Q: The target is a YlxR domain-containing protein from Campylobacterales.

Target sequence: MSNPIRMCVVCRERFEQRQLIRLQYKDSKLSLFNGQGRSFYICKNCQNTPKLINSIARICKIDKKYKENLKESLKEIFI

Starting minibinder: HPSYFTYREMYLVAKAMGGKSRAMREFIRLYDKKLAGKASEDDMYELDILYNEILDEHGPEVLRVFRRLQ

Predicted starting complex, target first:
Amino acid sequence: MSNPIRMCVVCRERFEQRQLIRLQYKDSKLSLFNGQGRSFYICKNCQNTPKLINSIARICKIDKKYKENLKESLKEIFI
Amino acid sequence: HPSYFTYREMYLVAKAMGGKSRAMREFIRLYDKKLAGKASEDDMYELDILYNEILDEHGPEVLRVFRRLQ
């Protein structure tokens, strides 16, 4: 069975799913996907891009004043 | 990057499947809005999310339906 293709929501390029990190935003918290809730994919290159925070905030409809909370969650995810 | 589906192809497949899921119905709605020139930038981001959701939920069936439309 081939590795499925998904889109990185930051750069909008397509990758094999295994090359992407899959995140979820649930109960106002960003985390690694655990099988529940709405999810999206980010490629390795976009994990270090200046656009990352703004893209995620827009996709998850997070108020701009809470971007620092989002930054902290991402630091915990990308050890 | 190789692509399995363009957004137009996904739109056609979702319509052929009768919009059977919420993600397909929303994709159709927003793509129609895009075709009418009325889609906002937020609508375009939502299309990206829905594209992946449709594949997550119905990927194999979507592929089979697309092949039949060829």

All structures and effects here are computed predictions, not measurements.

What does F5P, in the binder's opening loop, do?

A: It is predicted to improve binding greatly and becomes the running best. Proline keeps phenylalanine's backbone hydrogen bond to target R14, while neighbouring binder Y4 gains hydrogen bonds to R14 and the backbone of target I5. Proline's rigid ring may hold the loop in a shape that suits these bonds.

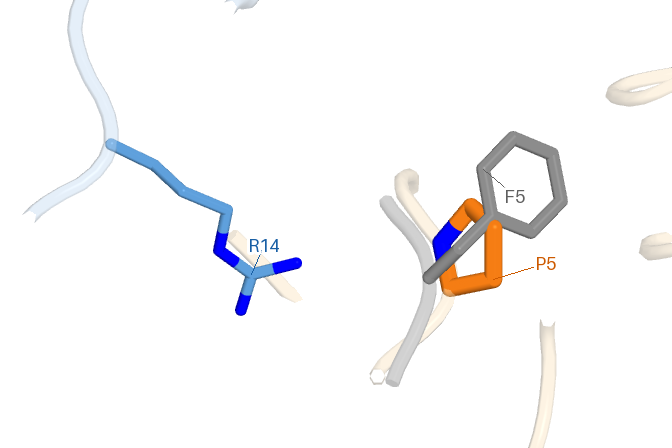
F5P is shown beside target R14, with the old side chain gray, the new one orange and target residues blue. Each close-up shows one of several predicted models, with close polar atoms joined by dashes; the description keeps to bonds found in a majority of the models.

Q: With P5 carried forward, what about H1V in the same loop?

A: Predicted binding is about the same, so the edit is not kept. Histidine rests against target I5; valine does too, and also meets target R14, with a backbone hydrogen bond. The added contacts bring no evident benefit.

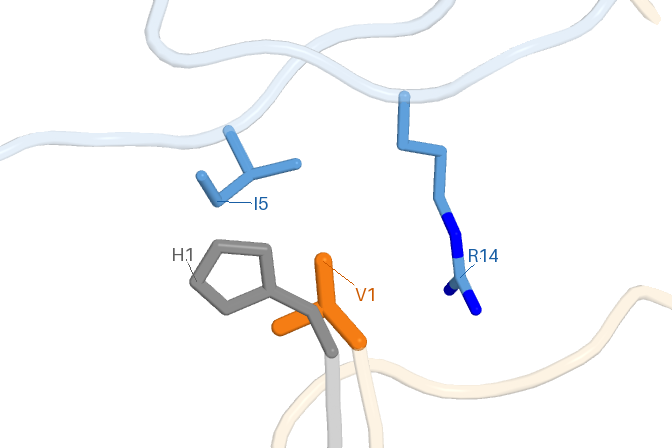
H1V is shown with target I5 and R14.

Q: How does L55E, in the binder's third helix, fare?

A: This variant is predicted to impair binding. Glutamate retains leucine's packing and backbone hydrogen bond with target R6, but binder H1 leaves target I5, and binder Y4 loses its hydrogen bonds to I5 and R14. A charge here may unsettle the opening loop.

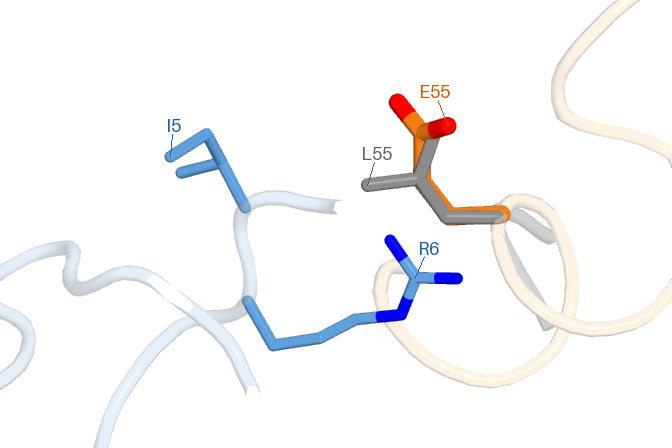
L55E appears with target I5 and R6.

Q: And the opposite charge, L55R?

A: A large loss of binding is predicted, so L55 stays. The variant cannot be reliably placed on the target, leaving its contacts unknown. Leucine lies against target R6, where another arginine would plausibly be repelled.

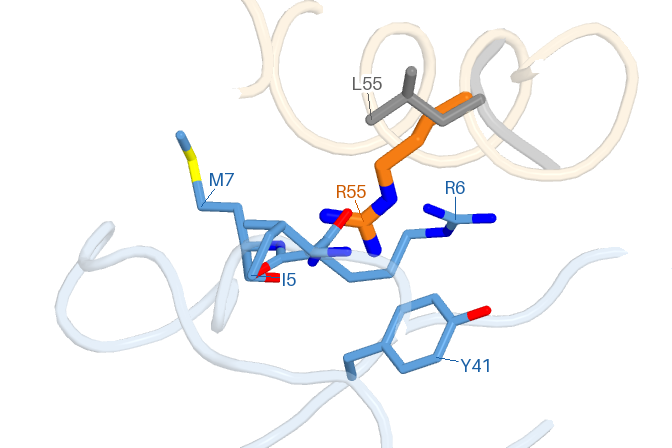
L55R is laid onto the earlier design's pose near target I5, R6, M7 and Y41.

Q: What happens with D48W, also in the third helix?

A: It is predicted to impair binding and is dropped. Aspartate both touches target R12 and forms a salt bridge with it; tryptophan only touches it. This variant alone cannot separate the lost charge from the added bulk.

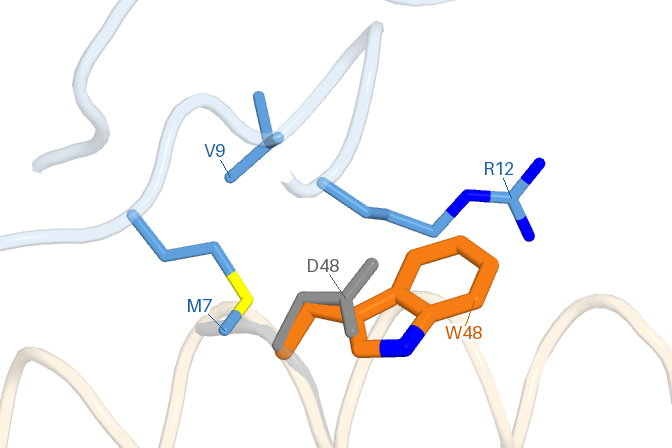
D48W is drawn with target M7, V9 and R12.

Q: What about D42E, near the start of that helix?

A: Modelled binding hardly changes, and D42 remains. The salt bridge to target R58 gives way to a glancing contact with target K61. Binder Y45 gains a hydrogen bond to R58, which may compensate.

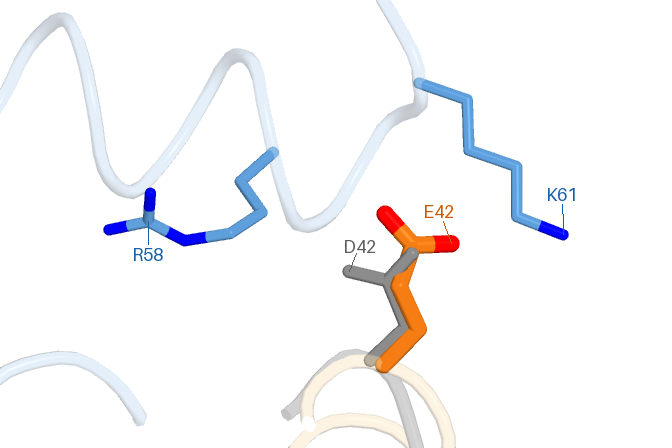
D42E is shown with target R58 and K61.

Q: Back in the opening loop, what does Y4R do?

A: The edit is predicted to impair binding severely and is discarded. Tyrosine lies against target I5 and hydrogen bonds to its backbone, while its own backbone bonds to target R14. Arginine yields no dependable arrangement. Losing the ring and adding positive charge near an arginine-rich surface could both contribute.

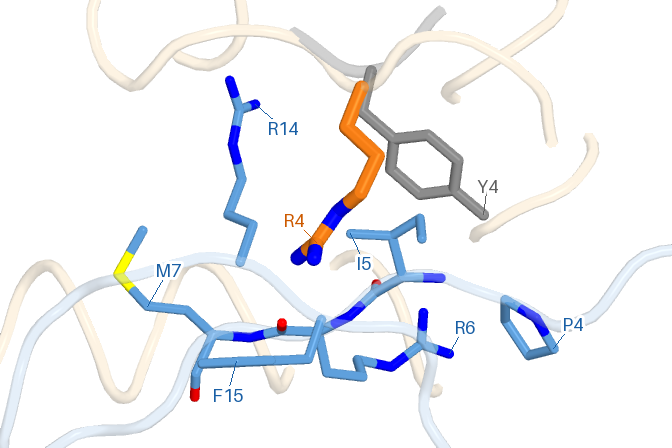
Y4R is overlaid on the earlier design's pose, with target residues including I5 and R14.

Q: How about N52D, midway along the third helix?

A: Binding is expected to stay much the same, so N52 is retained. Aspartate keeps the hydrogen bond to the backbone of target M7 and the contact with target R6, but stops packing against M7 and Y41. Binder Y4 and P5 lose their backbone bonds to target R14, which binder Y51 now touches. The preserved bond to M7 may be what matters most here.

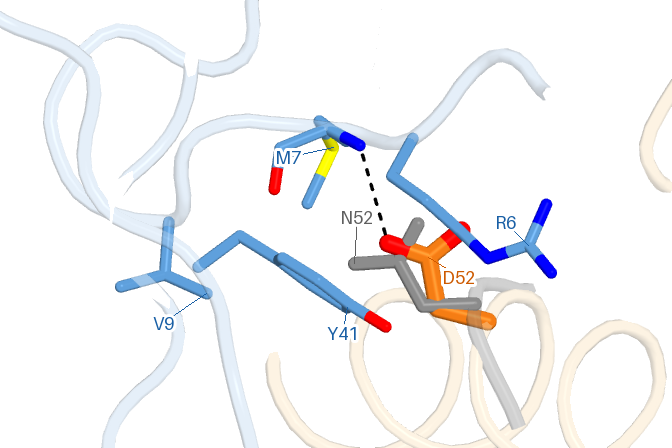
N52D appears with target R6, M7, V9 and Y41.

Q: What does Y45D do, earlier in that helix?

A: It makes little difference to predicted binding and is not adopted. Tyrosine leans on R58 and I59 in a target helix, whereas aspartate forms salt bridges with target R12 and R58. Binder E41 and D42 lose their own bridges to R58, so gains and losses may cancel.

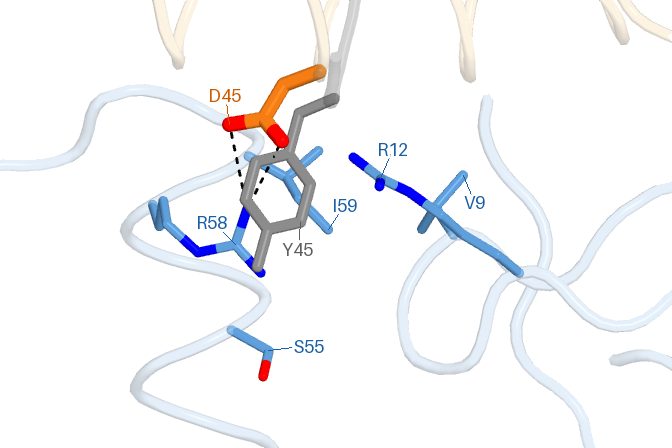
Y45D is shown with target residues including R12, R58 and I59.

Q: And next door, E46W?

A: Predicted binding falls sharply, so E46 stays. Glutamate forms a salt bridge with R38 in a target loop, and tryptophan merely rests against that arginine. The charge pairing appears to be worth more than a broad aromatic contact.

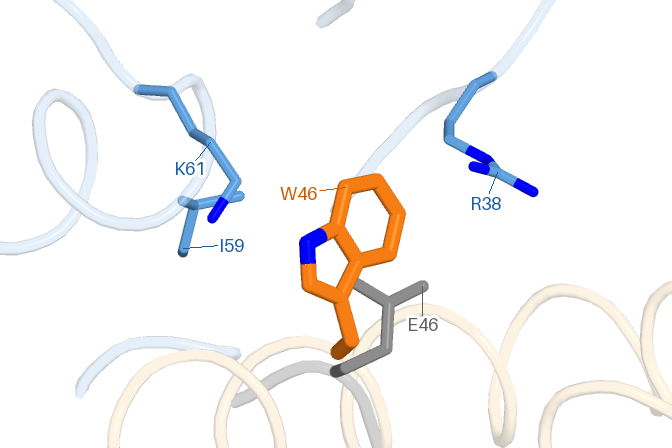
E46W is drawn with target R38, I59 and K61.

Q: What about I49V, one helical turn along?

A: This variant is predicted to improve binding and becomes the running best. Valine, shorter by a carbon, keeps isoleucine's contacts with target R38 and I59, and binder Y45 now reaches target S55. The smaller side chain may let the helix settle more comfortably.

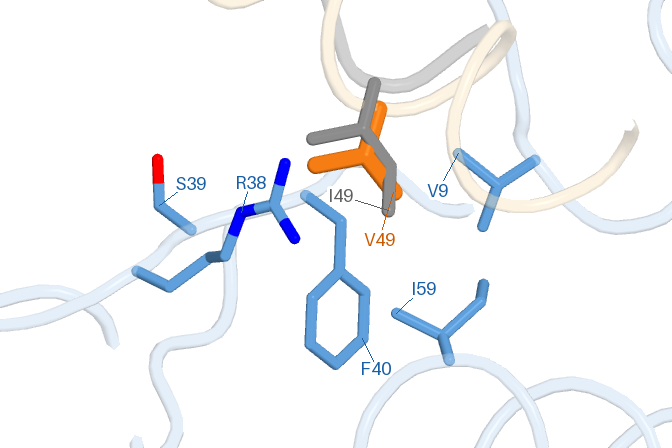
I49V appears with target residues including R38 and I59.

Q: With P5 and V49 in place, how does L55K do?

A: It is predicted to impair binding greatly and is set aside. Leucine sits against target R6, but lysine gives no trustworthy placement. Since glutamate and arginine also fare poorly, this position seems to prefer a hydrophobic side chain to either charge, especially a positive one.

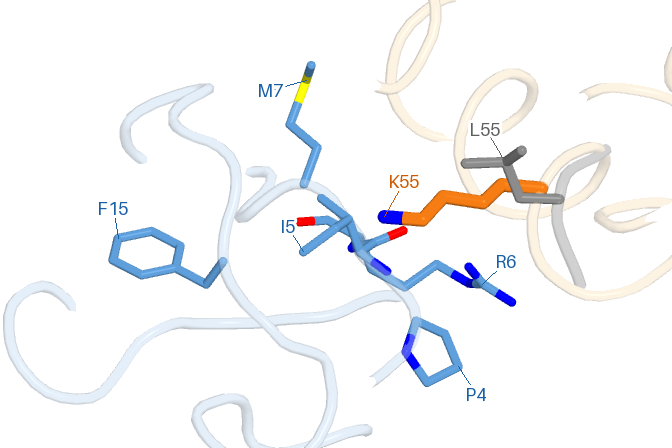
L55K is laid onto the earlier design's pose, with target residues including I5, R6 and M7.

Q: What does D48A do?

A: A large improvement in binding is predicted, making this the running best. Alanine gives up the salt bridge to target R12 and nestles against target V9. Binder H1 gains a hydrogen bond to the backbone of target R14, binder Y4 meets target P4, and binder Y45 hydrogen bonds to target S55. Meanwhile, binder V49 leaves target I59 and binder L55 loses its backbone bond to target R6.

Tryptophan also removes the salt bridge, with the opposite outcome, so size is the likelier explanation: a small side chain may allow a closer fit.

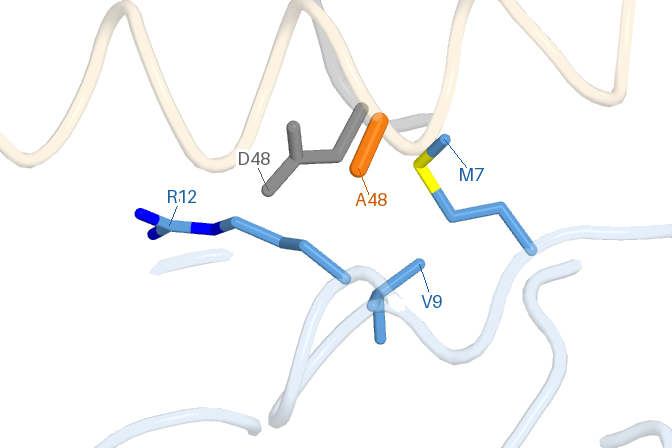
D48A is shown with target M7, V9 and R12.

Q: Carrying A48 forward too, what about M44E in the third helix?

A: Predicted binding is essentially unchanged, and M44 stays. Both side chains only graze target R12, although binder Y45 now contacts it. Glutamate forms no salt bridge, suggesting that this position is peripheral.

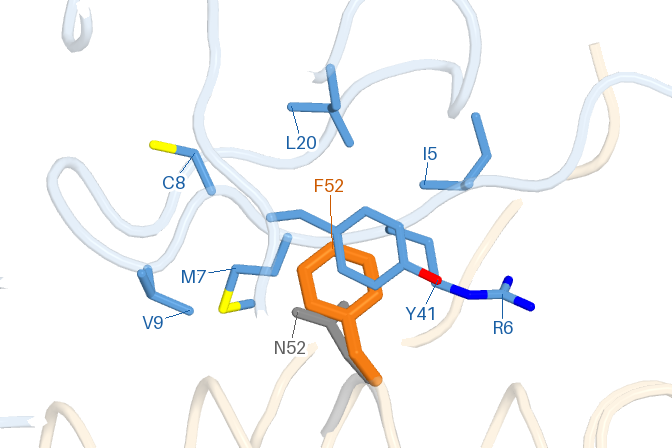
M44E is drawn beside target R12.

Q: How does N52F fare?

A: It is predicted to impair binding severely, so it is dropped. Asparagine fits against target R6, M7 and Y41 and hydrogen bonds to the backbone of M7; with phenylalanine, no reliable complex emerges. Unlike aspartate, the bulky ring cannot supply that bond, and it may also crowd the site.

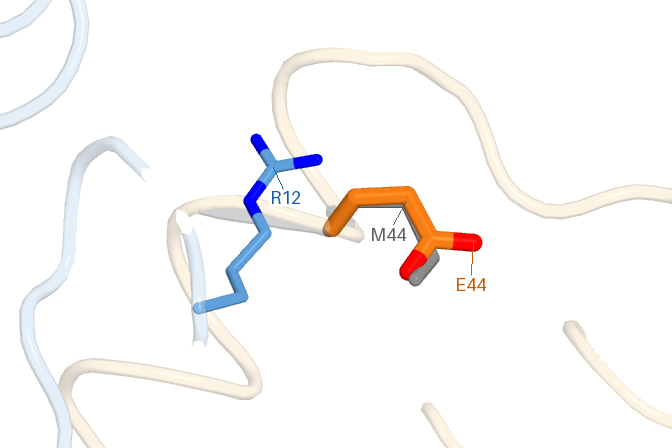
N52F is overlaid on the earlier design's pose, with target residues including R6, M7 and Y41.

Q: And its neighbour, Y51R?

A: Much weaker binding is expected, and Y51 is retained. Tyrosine covers M7 on a target strand, while the arginine variant's placement is uncertain. An aromatic ring suits methionine, and a positive charge may be unwelcome near target R6 and R14.

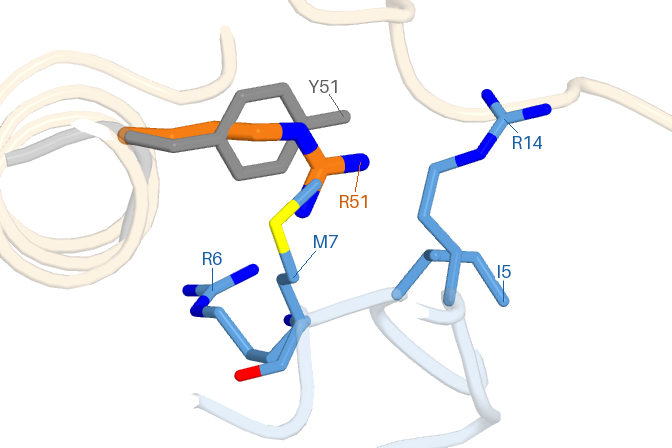
Y51R is laid onto the earlier design's pose near target I5, R6, M7 and R14.

Q: What happens with Y45F?

A: The edit is predicted to impair binding, so the running best stands. Phenylalanine still touches target S55, R58 and I59 and adds V9 and R12, but lacks the hydroxyl that hydrogen bonds to S55. Aspartate is tolerated here in an earlier design, so a polar interaction may matter more than extra packing.

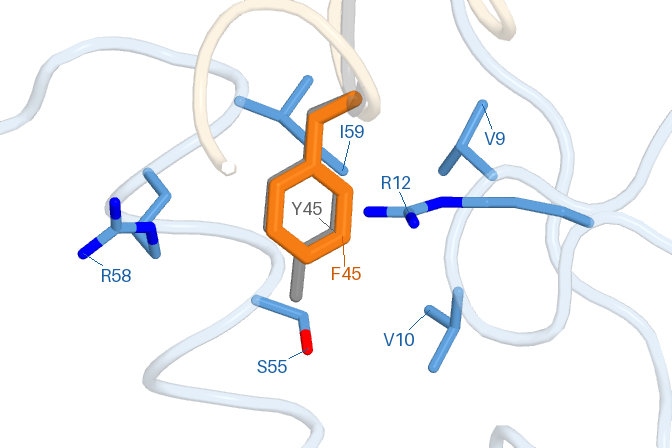
Y45F appears with target residues including V9, R12, S55, R58 and I59.

Q: Which design is best overall?

A: The variant combining F5P, D48A and I49V, which is predicted to bind far better than the start.

Its sequence: HPSYPTYREMYLVAKAMGGKSRAMREFIRLYDKKLAGKASEDDMYELAVLYNEILDEHGPEVLRVFRRLQ

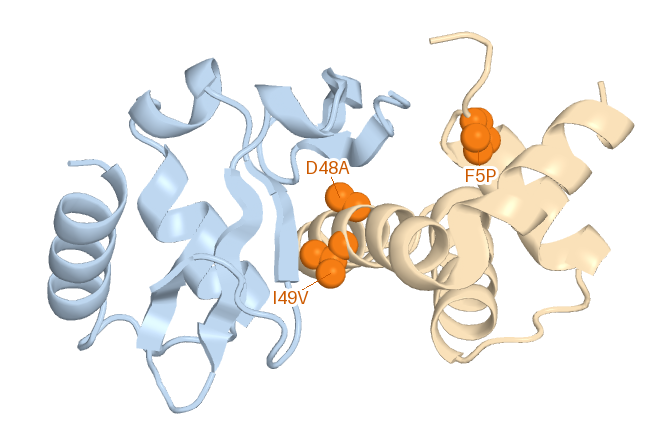
The whole final complex shows the target in pale blue, the binder in pale orange and the side chains changed by F5P, D48A and I49V as orange spheres.

Q: What does this target want from a binder?

A: The predictions favor an opening loop with tyrosine at binder position 4 and proline at 5, hydrogen bonded to the target's strand residues I5 and R14.

Along the binder's third helix, they favor small hydrophobic residues at 48 and 49, tyrosine at 51 against target M7, and leucine at 55 against target R6. Position 52 suits a compact polar side chain that bonds to the backbone of M7, and position 45 suits one capable of polar contacts, such as tyrosine reaching target S55.

Acidic residues complement the target's arginines, most clearly binder E46 with R38. Binder E53 also pairs with R38, and binder D56 with target R6 and R22, though neither is varied. Not every salt bridge is worth keeping, as alanine at 48 shows.

The predictions argue against positive charge at binder positions 4 and 51, either charge at 55, bulky aromatics at 46, 48 and 52, and phenylalanine in place of tyrosine at 45.